# Mutating a minibinder against a Corynebacterium phage tail assembly protein

The target is a phage tail assembly protein from Corynebacterium.

Target sequence: MATFTLDSLREVVDKKYAPTVIEDGDTRYELPNILRLEKKKRDKIFDLIASIEGAIEDGDGEDFDAQLSIFSEIIETAEKNGNGKALVNNLDDPAMLLEVATSWMEASELGEAEL

Starting binder sequence: DDEFFEKIKEFLENAPKATEEEFKEFKEINNKFLKDYPPEKFRLYRVIYNGHLNEIEYLIKKLEKDPDDEDILKEIESVVKRAERLLKKIKKLQ

Co-folded model of the target and the binder:
Amino acid sequence: MATFTLDSLREVVDKKYAPTVIEDGDTRYELPNILRLEKKKRDKIFDLIASIEGAIEDGDGEDFDAQLSIFSEIIETAEKNGNGKALVNNLDDPAMLLEVATSWMEASELGEAEL
Amino acid sequence: DDEFFEKIKEFLENAPKATEEEFKEFKEINNKFLKDYPPEKFRLYRVIYNGHLNEIEYLIKKLEKDPDDEDILKEIESVVKRAERLLKKIKKLQ
């Protein structure tokens, strides 16, 4: 049986579900773990994920631009400081956009802060 | 299944040497493979892996235009390592 104080439980949860943070000068972009998003945002993001999964299951060579567009919308929806549009506009290299999106999704899927 | 995972890993390690067309064929093989996994159990992992493959394909296209760019090569190798780590986790969760 494990016993937690409220502070130790907060520390465990905060470390395990840490946000993905991107800083650009004075602007801080923050992508909270998917489990910490508002339900409305979480539902939208899972709908977008389902679109990617549908393309995979259909076996078509997914249109690169279509996939990139879906990842852009996921990032824009997840950004909590109202700067999502600015963030995706700054990630104008497809490699940068994909790296941010996959990193955020890996962090959200694993539920572990340091991996 | 184990033999398939080892072949995928071997191809990923050689991705910097692949043409864009060769990597597109590899993506198609991987997408067929991913259809066989239960969607509910591996949902985000499939989407993340697909994202890695798309990034590698994009970087291969850039490398073909500038074959001596060592930064692109290093970026491909970095994404390959992320893809291999994720593939290992997918196999472990079976």

All structures and changes in binding described here come from a model's predictions and scoring, not from laboratory measurements.

## The middle of the third helix

What does p.Glu55Gln do to a binder whose Glu55 rests on the target's Ala95 and Leu98, near the similarly charged Glu99? The mutation is predicted to be neutral and is not kept. Glutamine touches Leu98 and hydrogen bonds to Glu99, so easing that charge repulsion seems to count for little.

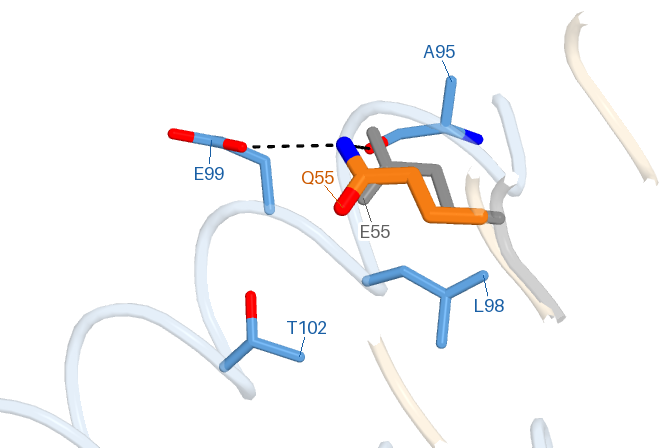
Close-up of p.Glu55Gln, with the old side chain gray, the new one orange and target residues Ala95, Leu98, Glu99 and Thr102 blue. Each close-up shows one of several predicted models, with close polar atoms joined by dashes; the text follows the consensus of the predictions, so the two can differ.

How does p.Pro39Asn/p.Tyr58Phe fare? Pro39, in a binder loop, grazes target Glu53 and Glu57, while Tyr58 lies against target Phe64, Pro94 and Ala95 and hydrogen bonds to Asp93. Predicted affinity falls sharply. The model cannot place this mutant reliably, so there are no contacts to explain the loss, and neither mutation can be singled out.

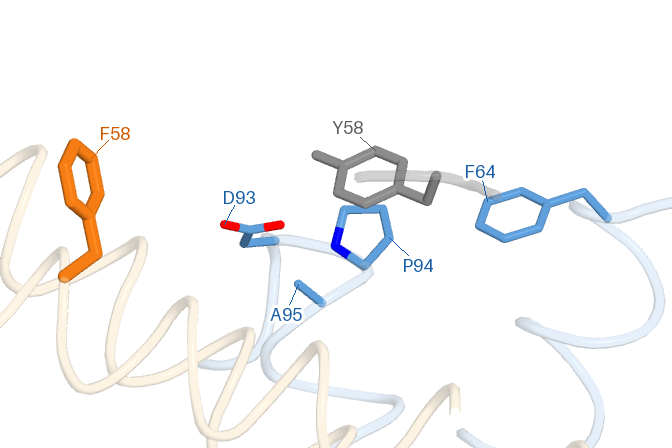
The p.Tyr58Phe mutation laid onto the parent's pose, beside target Phe64, Asp93, Pro94 and Ala95.

Binder Asn54 touches the target's Phe64, so what happens with p.Asn54Leu? Predicted affinity rises, and this mutant becomes the parent sequence, the base for further mutations. Leucine reaches target Phe64, Gln67 and Phe71, although binder Val47 loses contact with target Glu53. A nonpolar side chain probably suits the two aromatic rings better than an amide does.

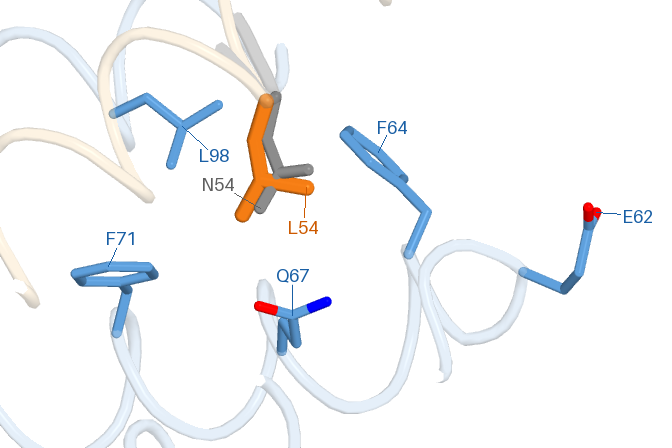
The p.Asn54Leu site among target Phe64, Gln67, Phe71 and Leu98.

## The target loop at Gly61

What about p.Lys27Glu, on the binder's second helix, where lysine hydrogen bonds to the backbone of target Gly61? The charge reversal is predicted to be harmful. Glutamate finds no stable contact, plausibly because it cannot donate that bond and is repelled by the target's nearby Glu62.

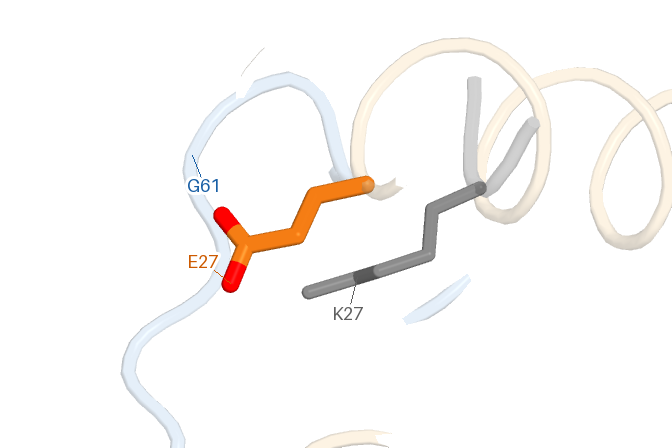
The p.Lys27Glu mutation beside target Gly61.

And if p.Lys27Arg replaces that same lysine? This mutant is superior by the score and becomes the parent sequence. Arginine only brushes target Glu62, while binder Asn50 gains contact with target Gly61. A long, positive side chain may suit this acidic loop, though such light contacts do not fully explain the gain.

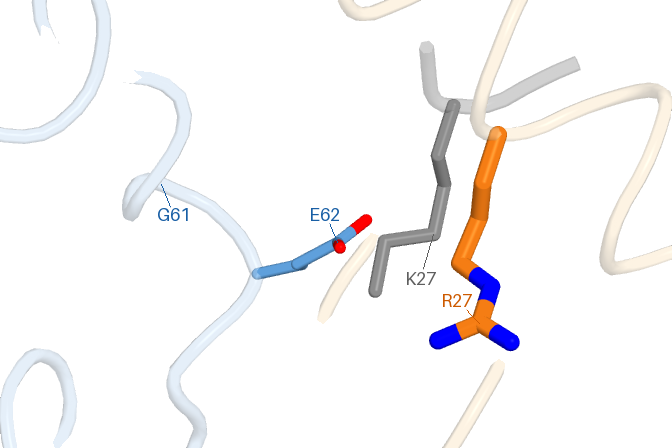
The p.Lys27Arg mutation beside target Gly61 and Glu62.

## Along the third helix and its neighbors

What comes of p.Arg46Ile/p.Arg82Ala? Binder Arg46 forms a salt bridge with target Glu57, and Arg82 pairs with target Glu99 and Glu106 while hydrogen bonding to Thr102 and Ser103. The combination is predicted to be harmless, but the parent sequence stays. Ala82 has no lasting contact, Ile46 meets target Ile56, and binder Val47 regains target Glu53. New packing may offset the lost polar bonds, or those bonds may contribute little.

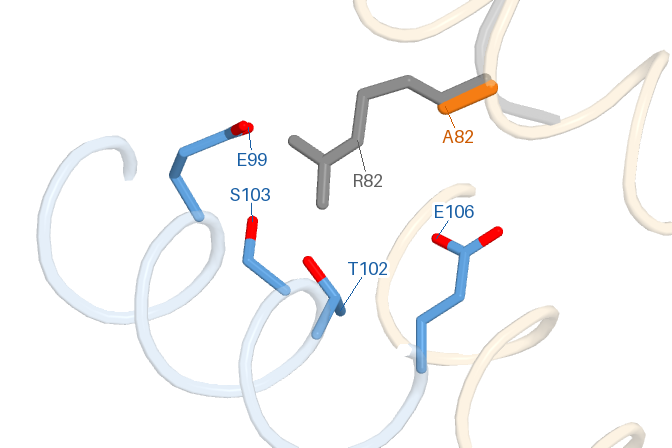
The p.Arg82Ala site opposite target Glu99, Thr102, Ser103 and Glu106.

Where does p.Ile48Phe/p.Tyr58His lead? Binder Ile48 sits against target Met105 and Glu106, and Tyr58 still contacts target Phe64, Asp93, Pro94 and Ala95. The pair is predicted to be strongly deleterious, and no trustworthy binding arrangement emerges. Phenylalanine might crowd the target helix, but its effect cannot be separated from the histidine's.

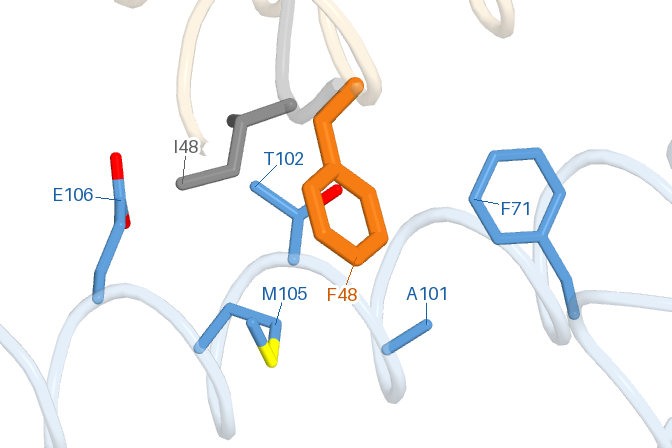
The p.Ile48Phe mutation with target Phe71, Ala101, Thr102, Met105 and Glu106.

What does p.Glu20Lys/p.Tyr58Ala do, changing that same tyrosine and a glutamate with no stable target contact? Predicted affinity rises, and both mutations join the parent sequence. Lys20 has no steady partner either, while Ala58 retains target Phe64 and Ala95, so the hydrogen bond to Asp93 is dispensable here.

Elsewhere, binder Asn31 meets target Ile56, and Lys35 bonds to the backbone of target Glu57. Binder Asn50 switches its hydrogen bond from target Gly61 to Gln67, and Leu54 leaves target Glu62. The small alanine may let the binder settle differently, though Lys20 could also help by complementing the target's negative charge.

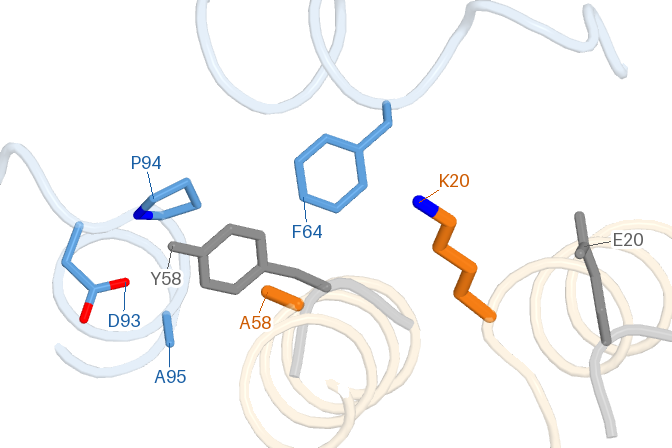
The p.Glu20Lys/p.Tyr58Ala mutant with target Phe64, Asp93, Pro94 and Ala95.

How about p.Pro16Met/p.Leu44Ile, given that Pro16 makes no consistent contact and Leu44 leans on target Ile49? The pair is predicted to be beneficial and is carried forward. Met16 stays off the interface, and Ile44 now touches target Phe46. Binder Lys62 adds packing against target Asp93, while Val47 loses target Met105. Isoleucine's branching may fit this hydrophobic patch better, or removing proline may steady the first helix.

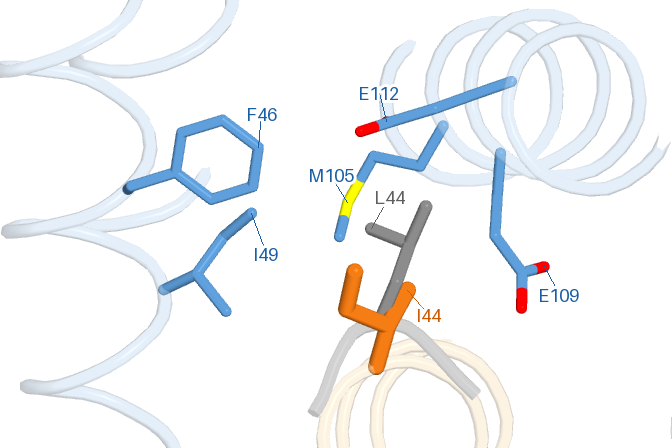
The p.Leu44Ile mutation near target Phe46, Ile49, Met105 and Glu109.

Binder Asn50 touches target Ile56 and hydrogen bonds to Gln67, so what does one extra carbon do in p.Asn50Gln? The mutant is far inferior by the score. Glutamine keeps both partners, but binder Asn31 loses target Ile56. The longer side chain may disturb a close fit, although the contacts hardly account for so large a drop.

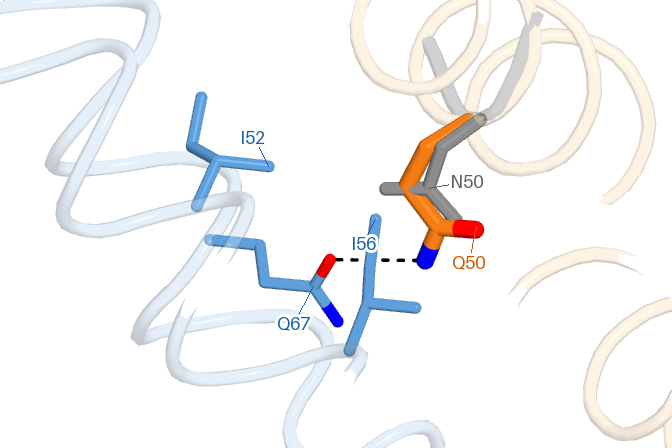
The p.Asn50Gln site beside target Ile52, Ile56 and Gln67.

What follows from p.Arg43Glu, where the arginine lies along target Glu53 and forms a salt bridge with it? Predicted affinity falls. Glutamate still touches Glu53, but the bridge is gone, and attraction has presumably turned into repulsion.

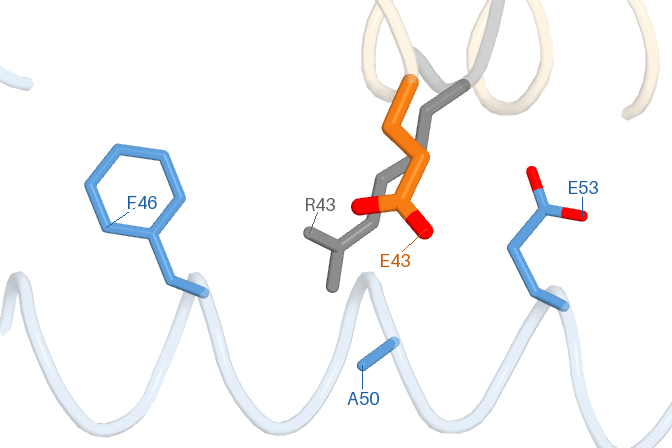
The p.Arg43Glu mutation with target Phe46, Ala50 and Glu53.

## Around the edges of the interface

Does p.Leu86Met matter, at a fourth-helix leucine with no stable target contact? It is predicted to be deleterious. Methionine makes no such contact either, so the interface offers no explanation, though packing within the binder may be affected.

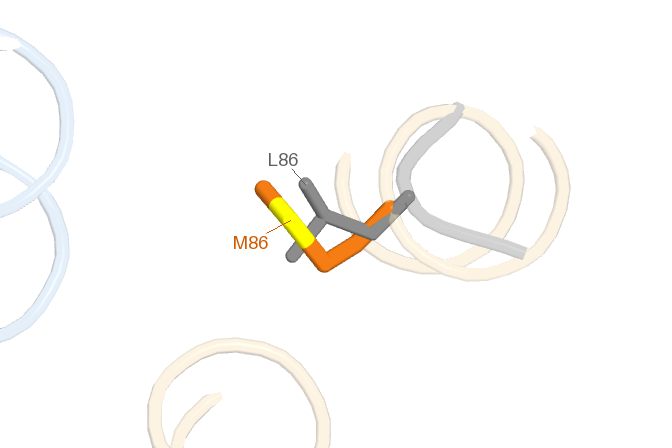
The p.Leu86Met site, with no target residue near enough to draw.

In the current parent sequence, Arg27 hydrogen bonds to the backbone of target Gly61, so how does p.Arg27Ile compare? It is inferior by the score. Isoleucine rests on target Glu62, binder Asn50 trades target Gln67 for Gly61, and Leu54 loses target Phe71. Together with the glutamate mutant, this suggests that position 27 prefers a positively charged hydrogen bond donor.

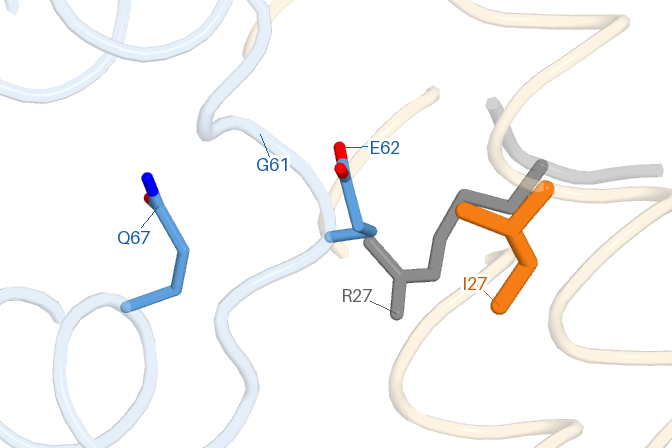
The p.Arg27Ile mutation near target Gly61, Glu62 and Gln67.

What happens with p.Glu57Lys, where the binder's own Glu57 lies against target Phe64? The swap is predicted to be harmful. Lysine only skims target Glu62, and binder Asn31 and Lys35 lose their respective contacts with target Ile56 and Glu57. Added positive charge apparently does not make up for the lost contacts, even on an acidic target.

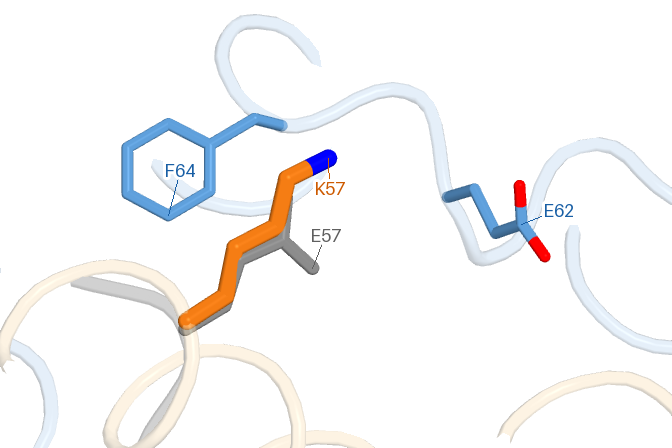
The binder's p.Glu57Lys mutation beside target Glu62 and Phe64.

## The first turns of the third helix

What does p.Lys7Arg/p.Asn50Gln give? Binder Lys7 has no regular target partner, while Asn50 engages target Ile56 and Gln67. Predicted affinity falls. Arg7 remains unengaged, and Gln50 keeps both partners while adding a hydrogen bond to the backbone of target Gly61. Both mutants carrying Gln50 lose ground, which suggests that length matters more here than an extra bond.

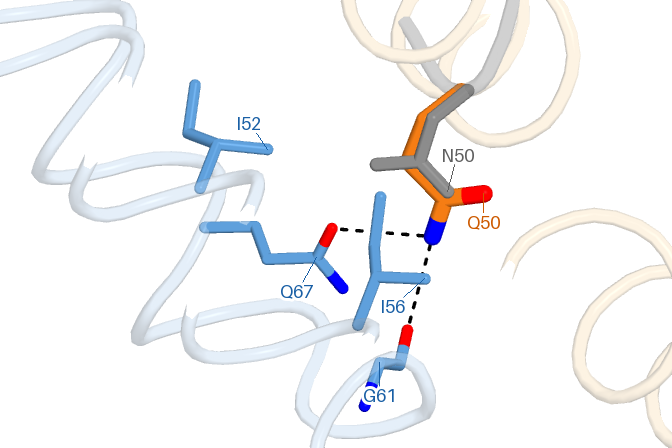
The p.Asn50Gln mutation with target Ile52, Ile56, Gly61 and Gln67.

How does p.Ile48Val affect the side chain that meets target Met105 and Glu106? The trim is predicted to be deleterious. Valine touches the same two residues, but binder Glu57 and Lys62 lose their packing against target Phe64 and Asp93, respectively. Isoleucine's extra carbon may help seat the whole helix.

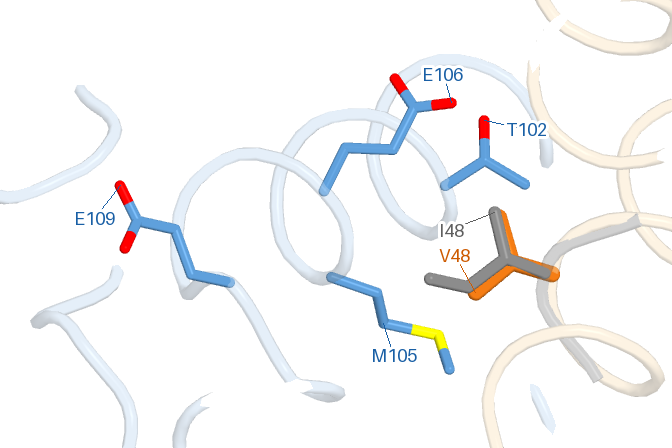
The p.Ile48Val site against target Thr102, Met105, Glu106 and Glu109.

And p.Arg43Glu/p.Ser78Asp, which replaces the arginine paired with target Glu53 and a serine lacking any steady target contact? This mutant is inferior by the score. Glu43 hardly reaches Glu53, Asp78 finds no partner, and binder Glu57 and Lys62 again lose their packing. The broken salt bridge is a likely cause, since p.Arg43Glu alone also lowers predicted affinity.

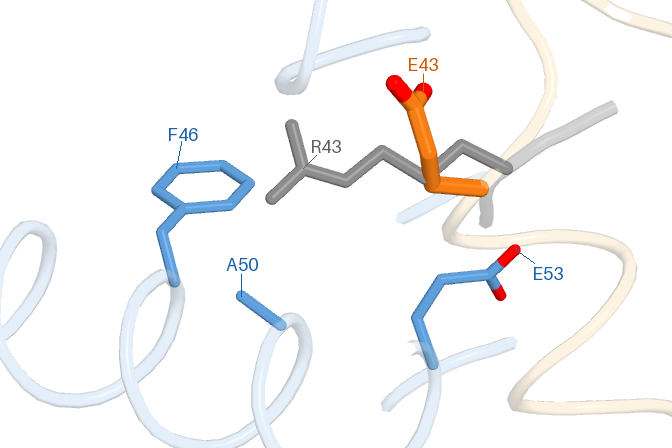
The p.Arg43Glu site near target Phe46, Ala50 and Glu53.

## The whole interface

The best design carries p.Pro16Met/p.Glu20Lys/p.Lys27Arg/p.Leu44Ile/p.Asn54Leu/p.Tyr58Ala. It is far superior to the starting binder by the score, and its interface is modelled with confidence.

Final binder sequence: DDEFFEKIKEFLENAMKATKEEFKEFREINNKFLKDYPPEKFRIYRVIYNGHLLEIEALIKKLEKDPDDEDILKEIESVVKRAERLLKKIKKLQ

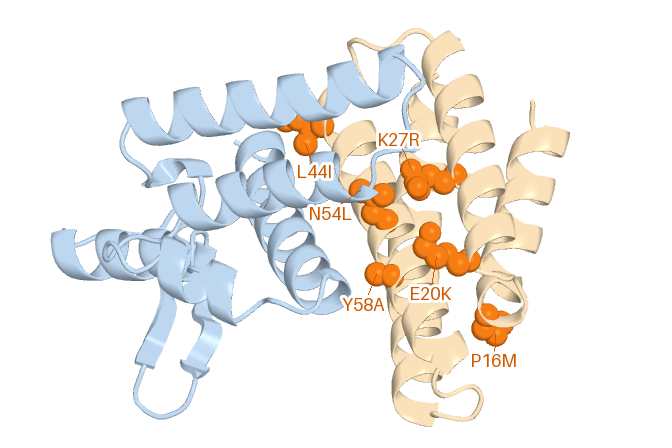
The final complex, with the target pale blue, the binder pale orange and side chains that differ from the start as orange spheres.

The predictions favor a binder whose third helix lays modestly sized nonpolar side chains along the target's hydrophobic surface. Leu54, against target Phe64, Phe71 and Leu98, has the clearest support. Binder Val47 covers target Ile49, Ile52 and Phe71, and position 48 prefers isoleucine to valine. Ile44 and Ala58 fit the pattern, though each arrives alongside a second mutation.

Around that core, the predictions favor well-placed polar residues: arginine at 27 by the target's Gly61 loop, arginine at 43 opposite target Glu53, and the short amide of asparagine at 50 beside target Gln67. Not every salt bridge appears essential, since binder Arg46 and Arg82 can be replaced together without predicted loss.

On the binder, the predictions argue against glutamate at 27 or 43, isoleucine at 27, glutamine at 50, lysine at 57 and methionine at 86. They also strongly disfavor p.Pro39Asn/p.Tyr58Phe and p.Ile48Phe/p.Tyr58His, without showing which member of each pair is responsible.